# Fitting a Nanobody to a Response Regulator Receiver Protein

A lysine, followed in its loop by proline and phenylalanine, marks this site on a response regulator receiver protein from *Salisediminibacterium*. Beside it runs a helix bearing hydrophobic and acidic side chains.

Target: MTKRILVADDEQVLQMLIEDTLSDEGYDVTVVENGKRAKDMILDDSHRFDLVIVDYMMPELTGMEVIIAVKQTLSSPPPFLMLTARSLDSDASAYLDEGADGFMSKPFKPSDLVEKVADLL

Starting nanobody: QVQLVESGGGSVQPGGSLRLSCVVSGYTSSVFAVGWFRQVPGKGLEWVSGIYIEDDYTYYADSVKGRFTISQDNAKNTVYLQMNSLKPEDTAMYYCAALIVDYDEDKTIAYWGKGTQVTVSS

The predicted pose of the binder on its target:
Amino acid sequence: MTKRILVADDEQVLQMLIEDTLSDEGYDVTVVENGKRAKDMILDDSHRFDLVIVDYMMPELTGMEVIIAVKQTLSSPPPFLMLTARSLDSDASAYLDEGADGFMSKPFKPSDLVEKVADLL
Amino acid sequence: QVQLVESGGGSVQPGGSLRLSCVVSGYTSSVFAVGWFRQVPGKGLEWVSGIYIEDDYTYYADSVKGRFTISQDNAKNTVYLQMNSLKPEDTAMYYCAALIVDYDEDKTIAYWGKGTQVTVSS
Repeated sequence: MTKRILVADDEQVLQMLIEDTLSDEGYDVTVVENGKRAKDMILDDSHRFDLVIVDYMMPELTGMEVIIAVKQTLSSPPPFLMLTARSLDSDASAYLDEGADGFMSKPFKPSDLVEKVADLL
Repeated sequence: QVQLVESGGGSVQPGGSLRLSCVVSGYTSSVFAVGWFRQVPGKGLEWVSGIYIEDDYTYYADSVKGRFTISQDNAKNTVYLQMNSLKPEDTAMYYCAALIVDYDEDKTIAYWGKGTQVTVSS
């Protein structure tokens, strides 16, 4: 089965960069432009995602608000990779306490994105 | 205050070549990536190609793979799009866009150029 990835980010250029990078790796990528669309898509019974990549700051719902809402609703939520421009120099354990399954700083290298996505699948 | 200026457009016969340039000025040290997009009047914006600035990683829409090449010259703050084997369907206004990370707002922001026209016809 081809792995399915949801990408939620409100910047069209970044959406396309991520989508193209991950599609070149053979993933089935769906892109949404805000947190509400992301939440609705994840909770839609007709869709199942193996990984959700969310930007930290988005219109409607932030990335953390999406994670919280989904985890409160689903007993078996997909893993979440959070993208942020924040420079958090704390170790990786601090990010696990925020409810995300992984974390990646912007700007990022395509190879690092691919590696992180593979680790979370 | 990032500014982008495209150049290199023009008219060419099918099978011809053009090289577009995108000069990026302003906050160039914060540029994440540069992309090329195109628009035919009455249609939506179509992504063409992009380049990650730090590691020189390039990617292309399926419609242009093998025909177009994106590259950069960081000393000139310029991104190029070499367009070979041009077809009439490549006729469009071509725009470059630069992705900038806004660390204060935790946002990624795109800045766009004004566009340069490419026309492929007999």

All structures and binding outcomes here are predictions, with no measurements behind them. Numbering is sequential along each chain, and residues belong to the binder unless labelled as the target's. The starting nanobody, our first working design, meets the target with its framework and all three binding loops (CDRs).

## 1. Asp106Glu and Lys107Tyr

When you put Asp106Glu and Lys107Tyr into CDR3, predicted affinity falls. Asp106 hydrogen-bonds to target Thr84 and Ala85 and forms a salt bridge with target Arg86. Glutamate keeps the charge but loses these bonds, suggesting that length matters. Tyr107 gains contact with target Met57, apparently too little to compensate.

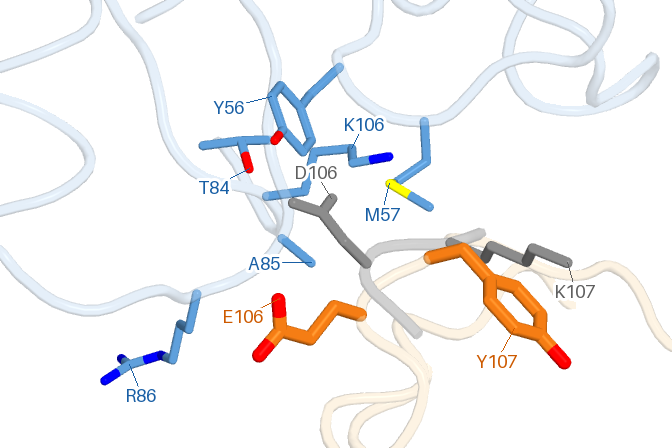
Asp106Glu and Lys107Tyr near target Met57, Thr84 and Arg86, with old side chains gray, new ones orange and target residues blue. Dashes in these pictures mark polar contacts in a single prediction; the text follows the consensus of the predictions, so the two can differ.

## 2. Asp55Val and Thr108Ser

Once Asp55Val and Thr108Ser are introduced, the nanobody is predicted to bind far more tightly. In CDR2, Val55 keeps contact with target Lys109 and adds target Pro110, whose ring suits a nonpolar neighbour. In CDR3, Ser108 gives up target Leu14 but retains the hydrogen bond to target Lys106. Either change could drive the gain, and both enter the working design.

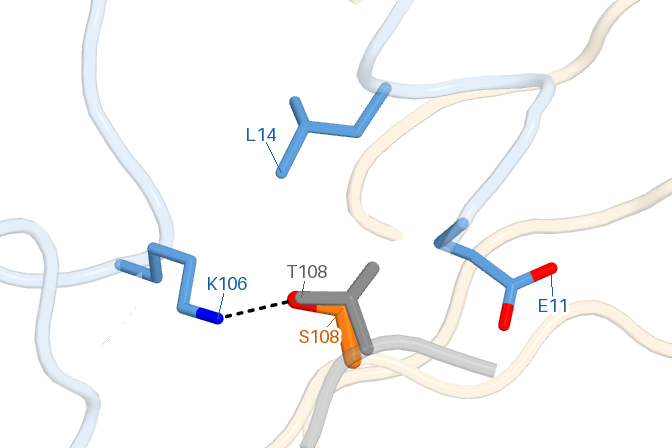
Thr108Ser beside target Glu11, Leu14 and Lys106.

## 3. Gly35Leu and Ile109Pro

Between the working design and its Gly35Leu, Ile109Pro variant, predictions strongly favor the working design. Leu35 in CDR1 presses against target Val13, but framework Trp47 loses its hydrogen bond to target Asp20. Position 109 remains peripheral. The added bulk may displace the framework, or proline may distort CDR3.

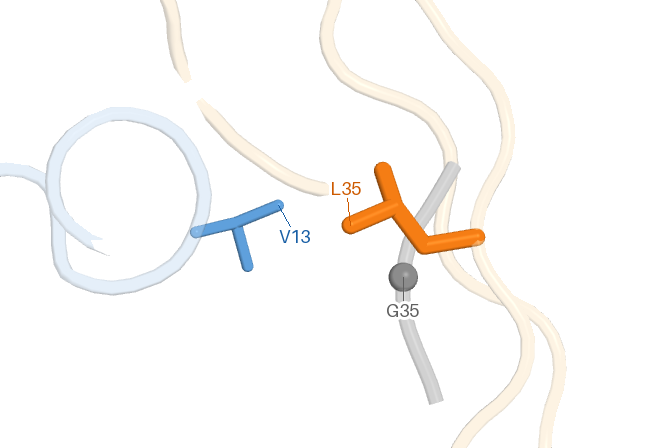
Gly35Leu beside target Val13.

## 4. Phe32Met and Tyr59Phe

The binder is altered by Phe32Met and Tyr59Phe, and its modelled grip loosens greatly. In CDR1, Phe32 spans target Leu14, Lys106, Pro107 and Phe108, whereas methionine reaches only the last two. Without its hydroxyl, CDR2 residue 59 trades target Asp20, Thr21 and Asp24 for Leu17. Both the broad ring and the polar tip may matter.

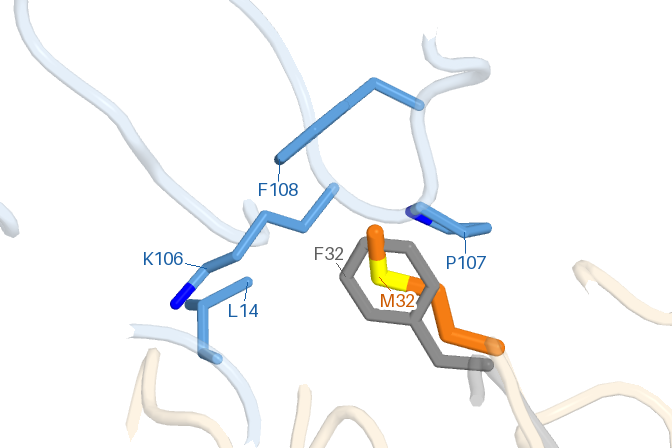
Phe32Met among target Leu14, Lys106, Pro107 and Phe108.

## 5. Val101Leu and Ile109Tyr

With Val101Leu and Ile109Tyr in CDR3, the binder is predicted to fall far short of the working design. Leu101 keeps target Lys106 and Pro107, and residue 109 still only grazes target Glu11, so local contacts explain little. Elsewhere, Trp47 loses its bond to target Asp20.

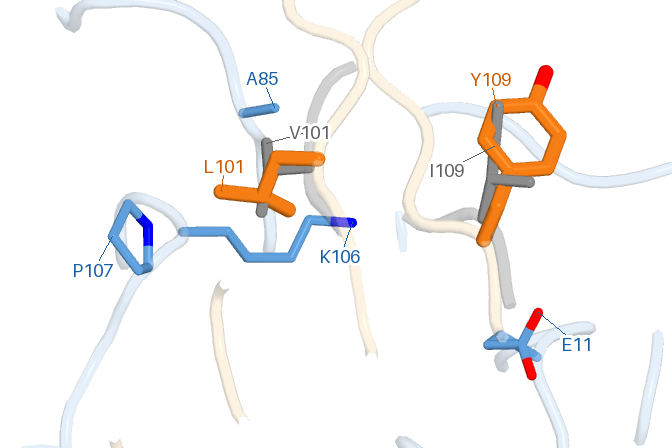
Val101Leu and Ile109Tyr near target Glu11, Lys106 and Pro107.

## 6. Leu99Arg and Ile109Met

When you put Leu99Arg and Ile109Met into CDR3, predicted affinity drops sharply, and the binder cannot be placed reliably. Leu99 rests against target Glu11, Val13 and Leu14. Burying arginine's charge on this largely hydrophobic patch is probably costly, although Met109 may contribute.

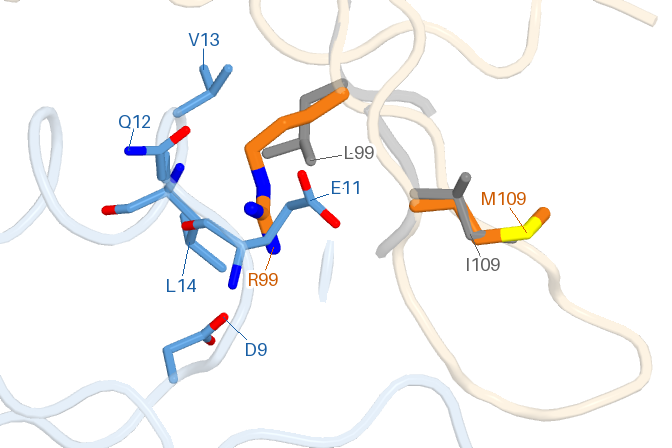
Leu99Arg and Ile109Met, overlaid on the earlier pose, near target Glu11, Val13 and Leu14.

## 7. Tyr52Leu and Leu99Phe

Once Tyr52Leu and Leu99Phe are introduced, the nanobody becomes a weaker predicted binder. Tyr52 in CDR2 hydrogen-bonds to target Thr21 and the backbone of target Leu17, which leucine's side chain cannot do. Phe99 retains only target Val13, and the binder shifts, costing Phe32 most of its partners. Lost bonds and added bulk are both plausible causes.

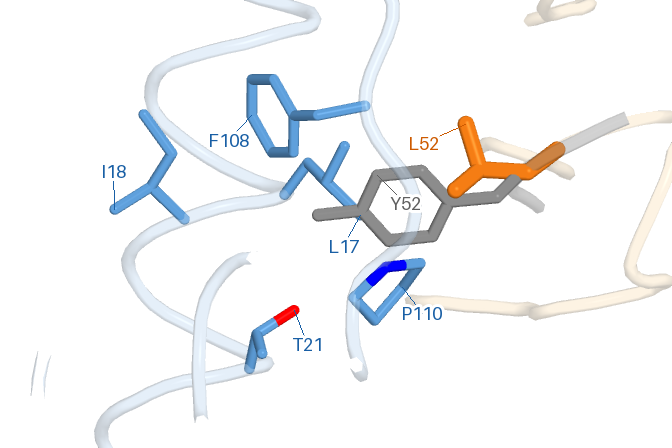
Tyr52Leu beside target Leu17, Thr21 and Pro110.

## 8. Tyr52Ser, Asp102Trp and Asp106Tyr

Of the working design and its Tyr52Ser, Asp102Trp, Asp106Tyr variant, the better predicted binder is the working design. Serine has a hydroxyl but seems too short to make Tyr52's bonds. In CDR3, Tyr106 forfeits the bonds to target Thr84 and Ala85, while Trp102 hardly reaches the target.

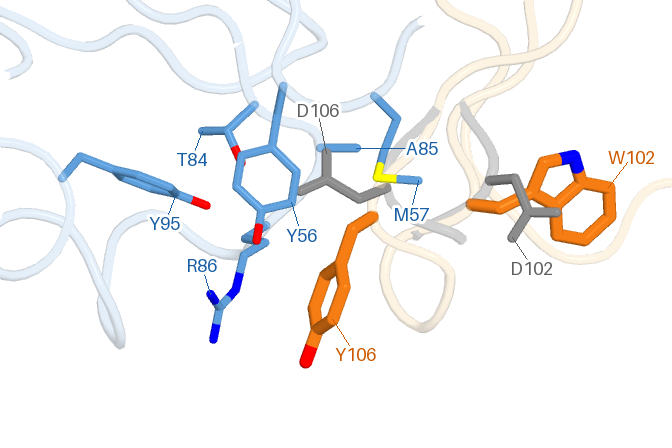
Asp106Tyr and Asp102Trp near target Thr84, Ala85 and Arg86.

## 9. Val55Asp, Val101Leu and Ser108Thr

The binder is altered by Val55Asp, Val101Leu and Ser108Thr, leaving its computed grip much looser. Asp55 forms a salt bridge with target Lys109 but leaves target Pro110. Thr108 lacks the bond to target Lys106, and Leu101 slips off target Pro107. Two of these changes undo design 2, and a salt bridge evidently cannot offset the combined losses.

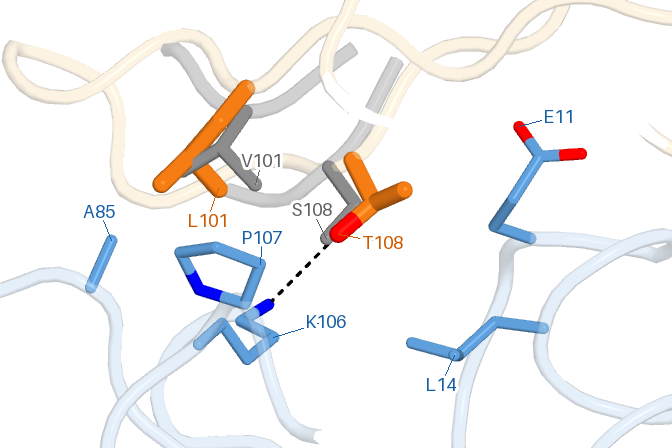
Val101Leu and Ser108Thr near target Glu11, Ala85, Lys106 and Pro107.

## 10. Leu99Ile and Ala110Gln

With Leu99Ile and Ala110Gln in CDR3, the binder is predicted to outperform the working design. Ile99 keeps leucine's partners. Where Ala110 bonds through its backbone to target Glu11, Gln110 hydrogen-bonds to target Gln12 and the backbone of target Gln12 and Val13. An amide suits the exposed backbone at a helix start, making glutamine the likelier contributor. Both changes carry forward.

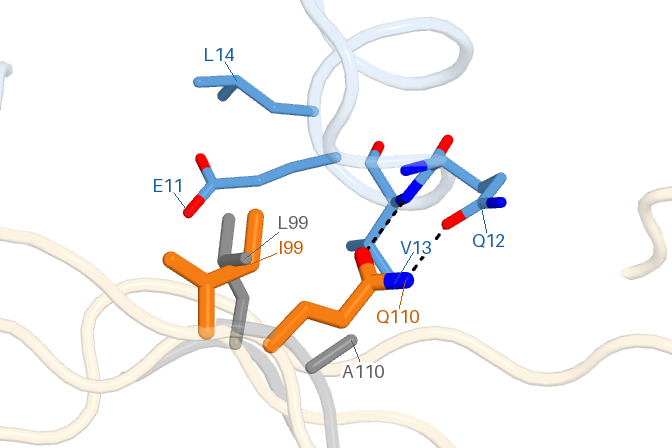
Ala110Gln and Leu99Ile beside target Glu11, Gln12, Val13 and Leu14.

## 11. Tyr57Val, Tyr103Phe and Lys107Val

When you put Tyr57Val into CDR2 and Tyr103Phe and Lys107Val into CDR3, predicted affinity rises. As before, residue 57 meets target Pro110, residue 103 meets target Pro107, and residue 107 skims target Ala85. Less polar side chains may suit these nonpolar partners, but the unchanged contacts do not explain the gain. All three join the working design.

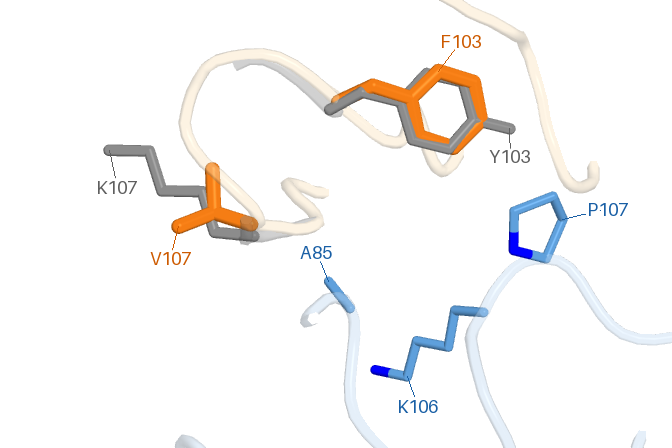
Tyr103Phe and Lys107Val near target Ala85, Lys106 and Pro107.

## 12. Ile51Val and Tyr52Lys

Once Ile51Val and Tyr52Lys enter CDR2, predicted binding becomes far weaker, with no dependable model of the complex. Ile51 scarcely meets the target, so suspicion falls on lysine, which replaces a hydrogen-bonding ring with a charge beside target Leu17 and Pro110.

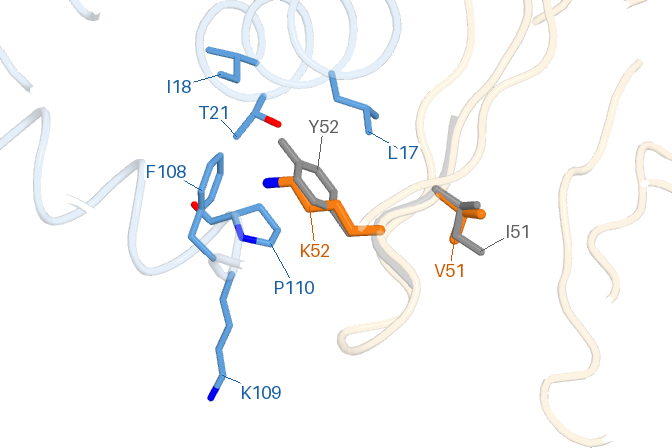
Tyr52Lys and Ile51Val, overlaid on the earlier pose, near target Leu17, Thr21 and Pro110.

## 13. Ile99Leu and Gln110Gly

Between the working design and its Ile99Leu, Gln110Gly variant, the working design is expected to bind better. Residue 99 again keeps its partners, while glycine replaces glutamine's network with a backbone bond to target Glu11. This supports a role for Gln110, though the two positions again change together.

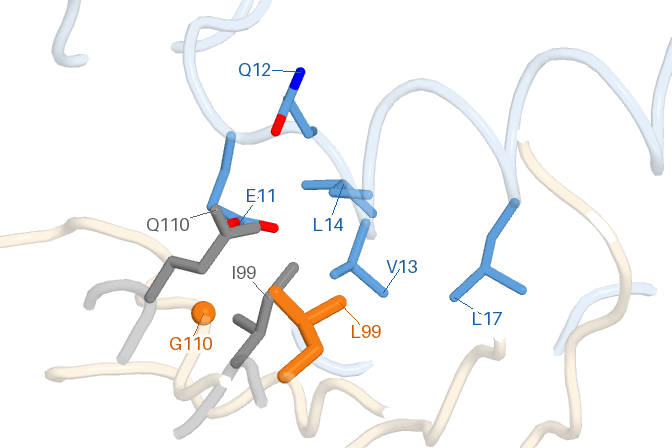
Ile99Leu and Gln110Gly beside target Glu11, Gln12, Val13 and Leu14.

## 14. Tyr59Asp, Val101Tyr and Ser108Ala

The binder is altered by Tyr59Asp, Val101Tyr and Ser108Ala, and its predicted grip slackens greatly. Tyr59 lies against target Asp20 and Asp24, which probably repel an aspartate. Ala108 loses serine's hydrogen bonds to target Glu11 and Lys106. A new bond from Tyr101 to the backbone of target Ala85 does not rescue the design.

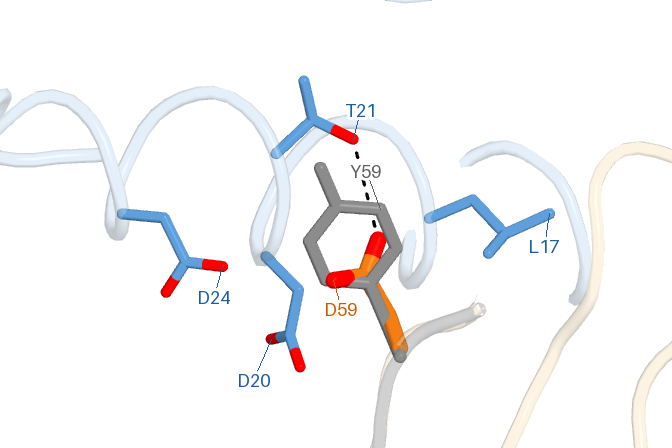
Tyr59Asp beside target Leu17, Asp20, Thr21 and Asp24.

## 15. Tyr52Leu, Tyr59Asp and Asp106His

With Tyr52Leu, Tyr59Asp and Asp106His in place, the binder is predicted to trail the working design by far. Its placement is uncertain, so we can only infer causes: Tyr52's hydroxyl is gone, Asp59 would face target acids, and target Arg86 loses an acidic neighbour.

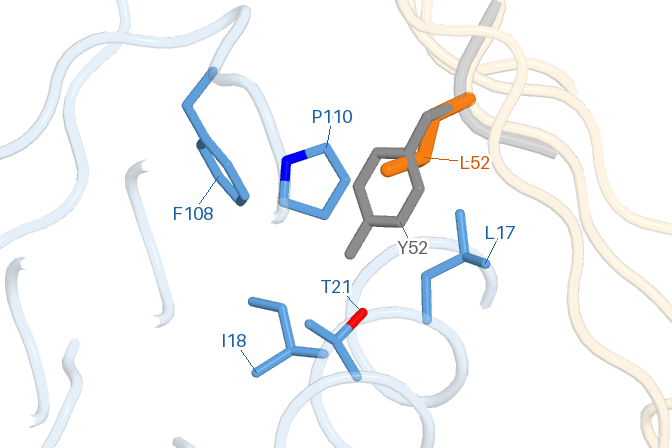
Tyr52Leu, overlaid on the earlier pose, near target Leu17, Thr21 and Pro110.

## 16. Tyr52Ile, Ile99Arg and Val101Gln

When you put Tyr52Ile, Ile99Arg and Val101Gln into the binder, predicted affinity falls steeply, and no convincing complex emerges. Isoleucine cannot supply Tyr52's hydrogen bonds, while arginine and glutamine probably suit target Val13, Leu14 and Pro107 less well than the nonpolar residues they replace.

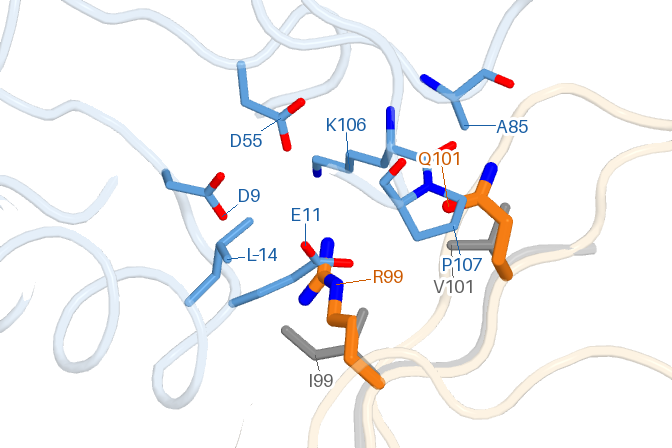
Ile99Arg and Val101Gln, overlaid on the earlier pose, near target Glu11, Leu14, Lys106 and Pro107.

## What this target wants

Design 11 is the best overall and is predicted to bind far better than the start. It carries Asp55Val, Tyr57Val, Leu99Ile, Tyr103Phe, Lys107Val, Thr108Ser and Ala110Gln.

Final nanobody: QVQLVESGGGSVQPGGSLRLSCVVSGYTSSVFAVGWFRQVPGKGLEWVSGIYIEVDVTYYADSVKGRFTISQDNAKNTVYLQMNSLKPEDTAMYYCAAIIVDFDEDVSIQYWGKGTQVTVSS

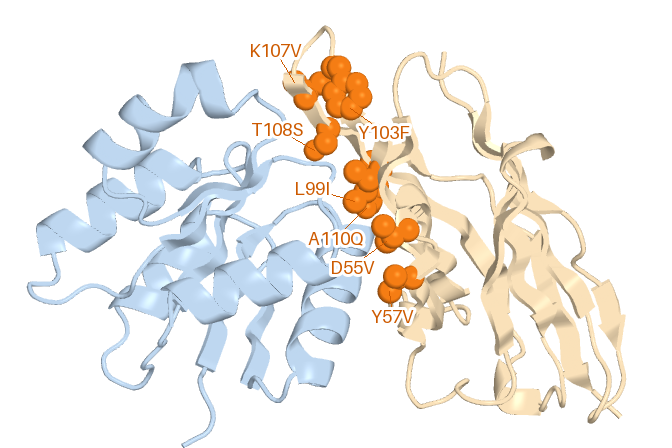
The final complex, with the target pale blue, the binder pale orange and side chains that differ from the start as orange spheres.

The predictions favor a nonpolar centre: Ile99 against target Val13 and Leu14; Phe32, Val101 and Phe103 around target Pro107; and Val55 and Val57 against target Pro110. Framework Phe37 and Trp47 cover the target helix.

Around this centre, they favor polar groups with suitable reach: Tyr52 at target Thr21, Tyr59 beside target Asp20 and Asp24, Asp106 near target Arg86, Ser108 between target Glu11 and Lys106, and Gln110 at target Gln12.

Because every design combines changes, these individual preferences remain inferences. The predictions discourage replacing Tyr52 or Phe32, placing arginine at 99 or an acid at 59, and adding bulk at 35, 99, 101 or 106.